The target was a GerMN domain-containing protein from Lachnospiraceae.

Target sequence: MNKKIVLLIYCSTLLALAGCEQKESVQEFQQENEIVQQESLNENSEVKEEAVAVYVYKIDTHSGERITEVKECEELNEAVVWELLKDAEIVPKESSVLAFEEKGNRLELDVDVAFGDWLRSFGTTGEREIISCVVNTYLDAYKAEEIKLTEEGQVLCTGHAEYAEYLRKFE

Starting minibinder sequence: QNNVYFKDGKYYVDGVAFKSIFIAIYYEILLHKLKVAQKKGDEEEVKKLEKKIKEHEKKFGKKVQ

All structures and effects described here came from computational predictions, not from measurements.

The first variant, K52Y, ranked far worse than the starting design. K52, on the binder's second helix, had formed a salt bridge with target E89, and with tyrosine there the binder could no longer be placed reliably on the target. Tyrosine is bulky and uncharged, so the loss of the charge pair was a likely cause. The starting design remained the parent.

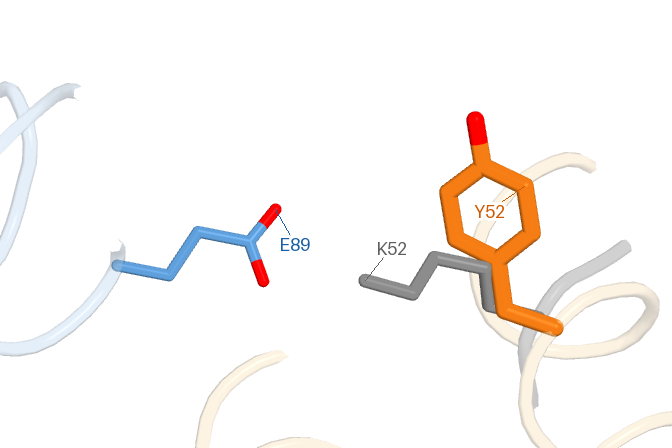
Binder change K52Y beside target E89, with the old side chain in gray, the new one in orange and the target in blue. Dashes in these pictures mark polar contacts in a single prediction; the discussion ignores those that don't recur across predictions.

F22W gave a much poorer predicted binder. F22, on the binder's first helix, had rested against target I59, E65, R66 and E129, where a ring can lie along the nonpolar stems of the charged side chains. The tryptophan variant had no dependable binding mode. Its larger double ring may not have fit that space, even though it kept the position aromatic.

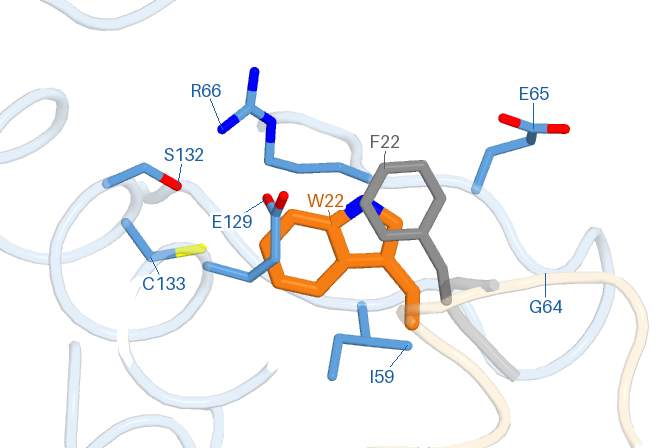
Binder change F22W among target I59, E65, R66 and E129.

With E28A, the design underperformed the parent by a wide margin in silico. The glutamate, on the binder's first helix, had lain against target F122 and hydrogen-bonded to the backbone of target G123. Alanine has little reach and no side-chain group for hydrogen bonding, which probably explains why no well-defined complex emerged.

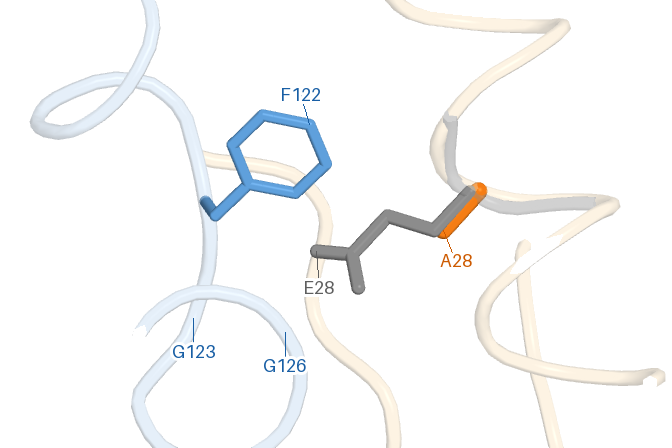
Binder change E28A, overlaid on the parent's pose, with target F122, G123 and G126.

Together, F22L, E28D and L30A were predicted to destabilize the complex severely. Leucine removed the ring facing target I59 and R66, aspartate shortened the side chain reaching toward target G123, and alanine replaced a leucine that had only grazed target E89. The binder's position became uncertain, and the damage could not be assigned to any one change.

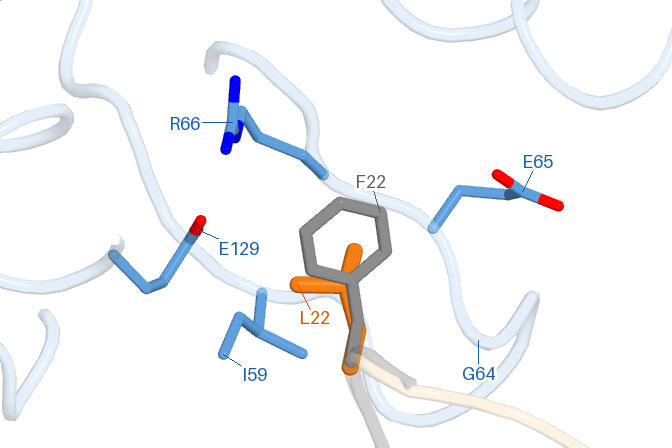
Binder change F22L, overlaid on the parent's pose, with target I59, E65, R66 and E129.

Next came I21H, which ranked far below the parent. Binder I21, near the start of the first helix, had leaned on target T125, and the histidine variant yielded no trustworthy arrangement. An aliphatic side chain suits the methyl group of a threonine, so the flat, more polar imidazole was plausibly a poor substitute.

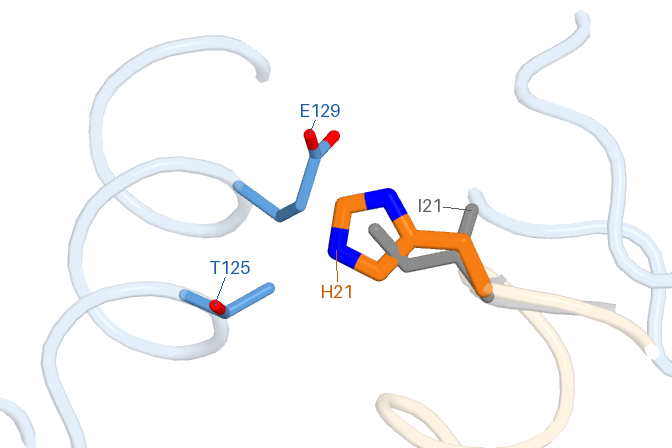
Binder change I21H near target T125 and E129.

The pair N3D and H32F was predicted to impair binding greatly. In the parent, the binder's loop residue N3 touched target G123 and hydrogen-bonded to its backbone. Binder H32, on the first helix, sat against target W118, S121 and F122 and hydrogen-bonded to the S121 backbone. Phenylalanine cannot make that bond, and aspartate lacks the donor group of asparagine. Either loss could have mattered, but the modelled complex was too uncertain to tell.

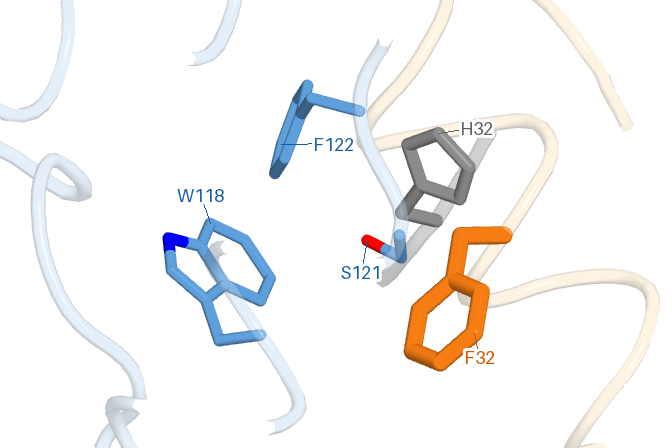
Binder change H32F with target W118, S121 and F122.

A variant carrying V4I, E28A and L30R also ranked much worse. It enlarged the loop residue that met target T125, put a long cation at a position marginally in contact with target E89, and again removed the glutamate bonded to target G123. No convincing placement was found. Since E28A had been enough to cause that alone, the result said little about the other two changes.

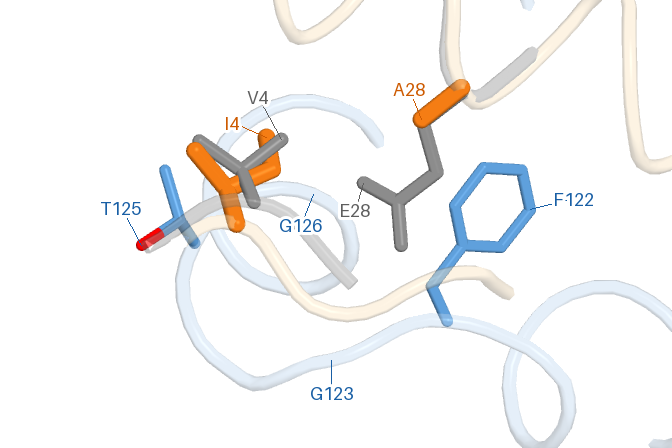
Binder changes E28A and V4I, overlaid on the parent's pose, with target F122, G123, T125 and G126.

N3Y combined with K40R outperformed the parent in silico. Binder Y3 gave up the asparagine's hydrogen bond to the target G123 backbone, but it stayed against G123 and also reached target F122. On the binder's first helix, R40 preserved the salt bridge that lysine had made with target E94. The added aromatic surface may have helped, as may arginine's broader charged group, but neither was tested alone. This variant became the parent.

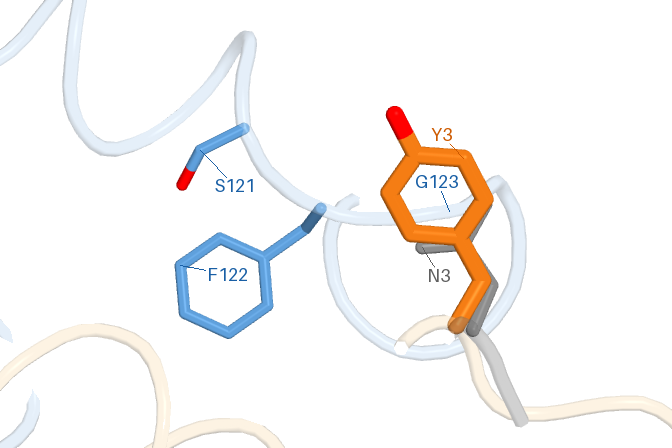
Binder change N3Y with target S121, F122 and G123.

Introducing F22T and Y26E made a far poorer predicted binder. Both of these first-helix rings had covered target I59, and binder Y26 had also contacted target T61 and hydrogen-bonded to target E89. The variant had no reliable docked structure. It presumably suffered from losing so much nonpolar surface, from bringing a negative charge toward target E89, or from both.

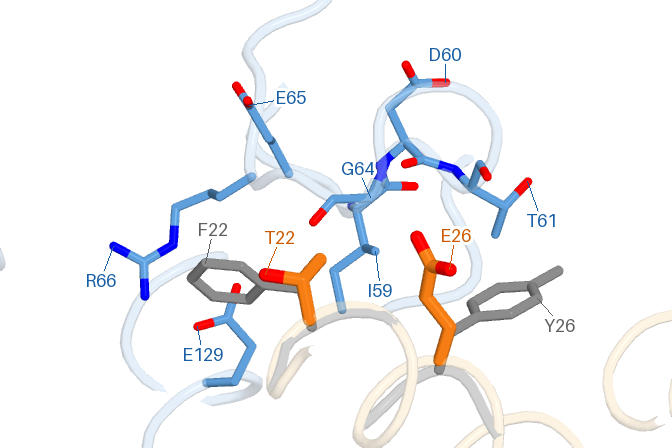
Binder changes F22T and Y26E, overlaid on the parent's pose, with target I59, T61, E65, R66 and E129.

S20G with K52E was predicted to destabilize the complex markedly. The binder's loop residue S20 had hydrogen-bonded to the backbone of target G64, whereas glycine made no consistent contact. Binder E52 placed a negative charge close to target E89, where there had been a salt bridge. Repulsion would agree with the earlier K52Y result in suggesting that this site preferred a cation, although S20G may have contributed too.

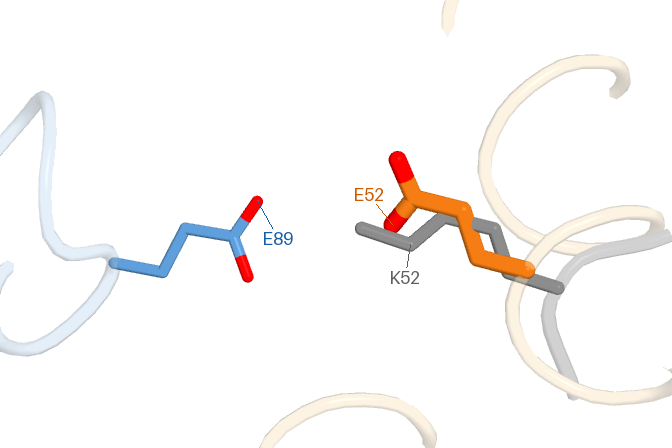
Binder change K52E next to target E89.

The single change H32K ranked better than the parent. Like the histidine, the lysine lay against target W118, S121 and F122 and hydrogen-bonded to the S121 backbone, so the contacts alone did not explain the gain. Possibly its flexible chain fit along the aromatic rings while presenting its amine at a better angle to the backbone carbonyl. The phenylalanine tried earlier had no such donor. H32K was carried forward with N3Y and K40R as the new parent.

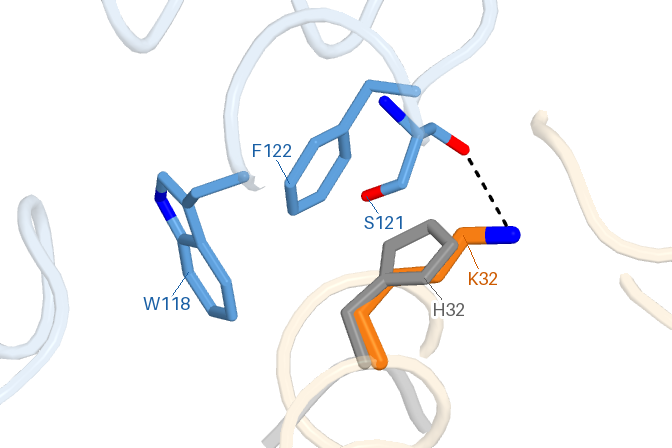
Binder change H32K with target W118, S121 and F122.

I25L underperformed heavily in silico. On the binder's first helix, I25 had fitted among target I59, T125, G126 and E129. Leucine traded the T125 contact for one with target F122, and neighboring binder Y26 lost its contact with target I59. The two isomers differ only in branching, so this site seemed to depend on shape as well as hydrophobicity.

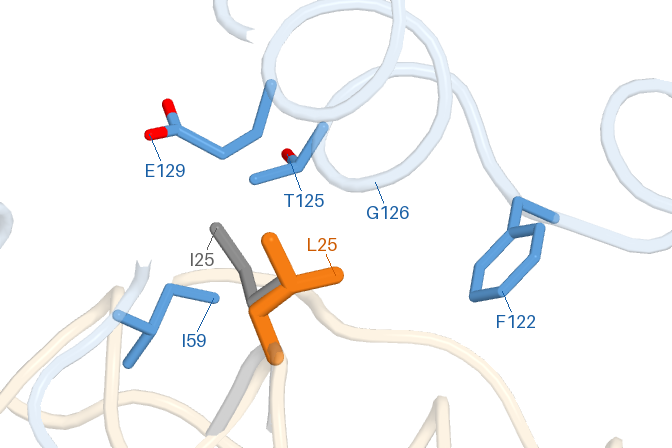
Binder change I25L among target I59, F122, T125, G126 and E129.

Y26M was predicted to impair binding substantially. Methionine still touched target I59, T61 and E89, but the hydrogen bond from the tyrosine to E89 was gone. Reaching the same neighbors was apparently not enough, and the hydroxyl, the rigid ring or both were probably what the site needed.

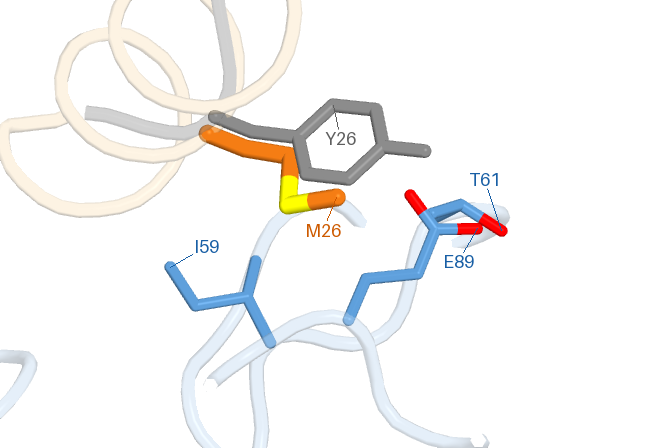
Binder change Y26M with target I59, T61 and E89.

The combination of N2F, F22Y and V36L ranked about level with the parent. Binder position 2 had no persistent contact before or after, and Y22 kept the same target neighbors as the phenylalanine. On the binder's first helix, V36 had only brushed target E94, while L36 reached target W118. That added contact brought no net gain in this combination, and the parent was kept.

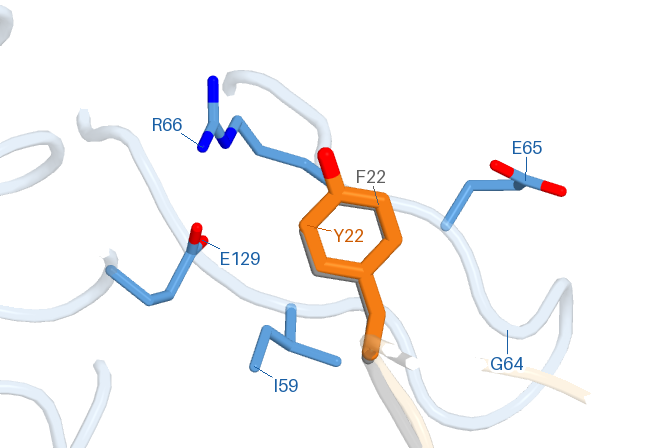
Binder change F22Y among target I59, G64, E65, R66 and E129.

Y3E, Y26W and F60Y together produced a much poorer predicted binder. Binder E3 still met target G123, by then the only steady partner of Y3. On the second helix, Y60 gained a hydrogen bond to the backbone of target T61, which phenylalanine had scarcely reached. Binder W26 stayed against target I59, T61 and E89 but lost the hydrogen bond to E89. That loss, shared with Y26M, was a reasonable suspect, though the other changes could not be cleared.

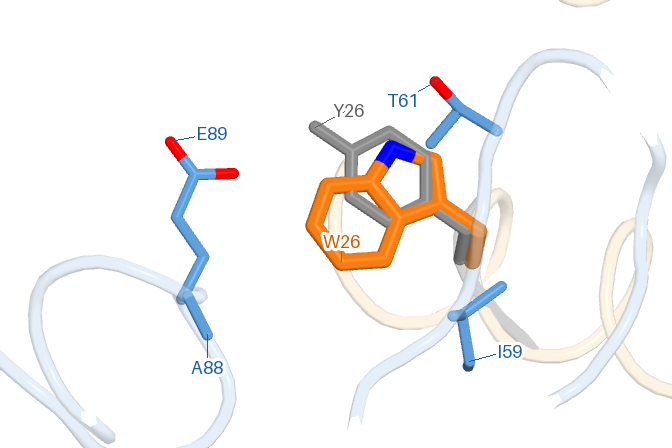
Binder change Y26W with target I59, T61, A88 and E89.

V4M plus H56Q fell far below the parent in the ranking. Locally, little differed: binder M4 still rested on target T125, and position 56 on the second helix remained at the fringe of target T61. Elsewhere, binder Y3 regained contact with target F122, while binder E28 lost its hydrogen bond to the target G123 backbone. Given the E28A result, this indirect loss may have been the costly one.

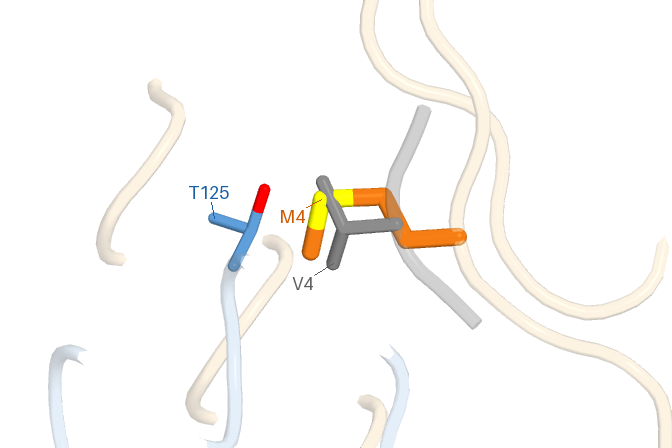
Binder change V4M beside target T125.

A variant with I21L, I25R and E28D was predicted to destabilize the complex strongly. These first-helix positions had together covered target I59 and much of the stretch from F122 to E129, and no credible binding mode remained. Arginine put a long, charged side chain where even leucine had been unfavorable, and aspartate may have been too short to reach the target G123 backbone. The individual effects could not be separated.

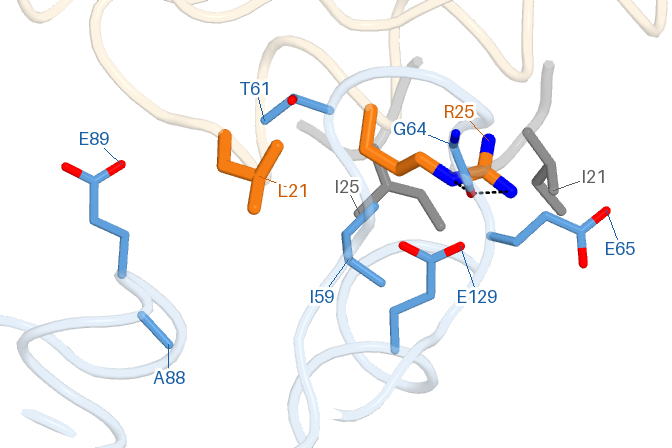
Binder changes I25R and I21L with target I59, T61, E65, E89 and E129.

S20N paired with E28K ranked far worse as well. The original side chains had hydrogen-bonded to the target backbone, S20 at G64 and E28 at G123, and the variant could not be docked with any certainty. Lysine cannot accept a hydrogen bond as glutamate does, which offered one plausible reason. Every variant that replaced binder E28 had fared badly, although only E28A tested the position alone.

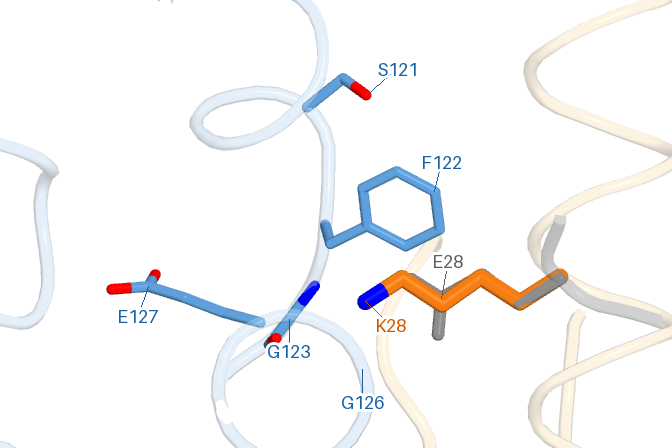
Binder change E28K, overlaid on the parent's pose, with target S121, F122, G123, G126 and E127.

F22Y, I23S and V36L together outperformed the parent in silico. As before, binder Y22 kept the contacts of the phenylalanine and L36 reached target W118. On the first helix, I23 had rested against target T61 and G64, whereas S23 hydrogen-bonded to the G64 backbone through both its side chain and its own backbone. The binder's second helix also engaged this region, with K59 bonding to the backbone of target H62 and F60 settling against target S63 and G64.

The small serine may have let this part of the target approach more closely. Comparison with the earlier variant containing F22Y and V36L pointed toward I23S, but that variant had also carried N2F, so the serine's effect was not strictly isolated. All three changes were kept.

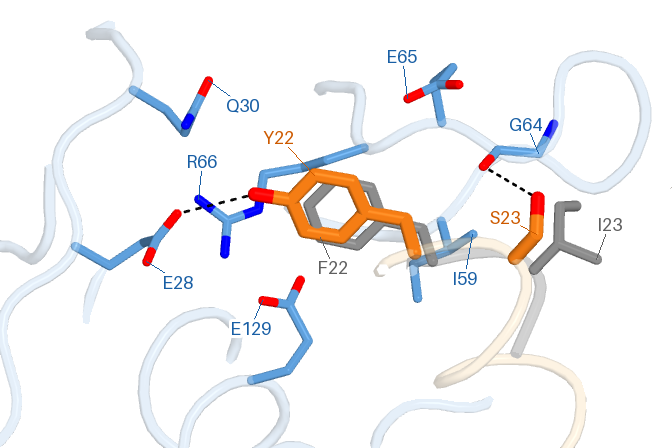
Binder changes F22Y and I23S with target I59, G64, E65, R66 and E129.

That variant was the best design overall. It carried N3Y, F22Y, I23S, H32K, V36L and K40R, ranked far better than the starting design, and had a confidently predicted interface.

Final sequence: QNYVYFKDGKYYVDGVAFKSIYSAIYYEILLKKLKLAQKRGDEEEVKKLEKKIKEHEKKFGKKVQ

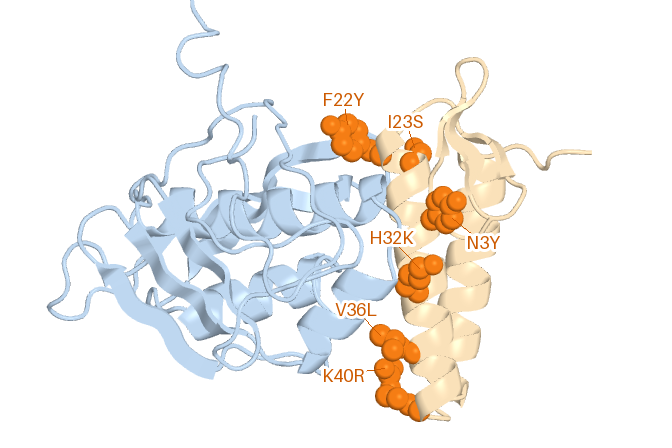
The whole final complex, with the target in pale blue, the binder in pale orange and the side chains that differ from the start as orange spheres.

For this target, the predictions favored a binder whose first helix laid closely fitting nonpolar side chains across target I59 and the helical surface around T125, G126 and E129. That meant isoleucine at binder positions 21 and 25, phenylalanine or tyrosine at 22, and tyrosine at 26, where it could also hydrogen-bond to target E89. The target's aromatic patch at W118 and F122 was covered by binder I29, L36 and the lysines at 32 and 33, although I29 and K33 were never varied.

Around that core, the predictions favored hydrogen bonds to the target's backbone: glutamate at binder position 28 for G123, lysine at 32 for S121, and probably serine at 23 for G64. Binder Y3 and V4 supported the interface at target G123 and T125, while binder K59 and F60 met target H62 through G64. Positive side chains suited the target's acidic residues, with binder K33 and K52 facing E89 and binder R40 facing E94. Binder D42 paired with target K93, which also lay close to the like charge of R40.

The clearest changes to avoid, each predicted to impair binding greatly on its own, were I21H, F22W, I25L, Y26M, E28A and K52Y. Combined variants also argued, less directly, against acidic side chains facing target E89, a charge at binder position 25, and loss of the ring at binder position 22. Even substitutions that looked conservative could be costly in the core, so the predictions favored keeping its shape and hydrogen bonds intact while refining the contacts around it.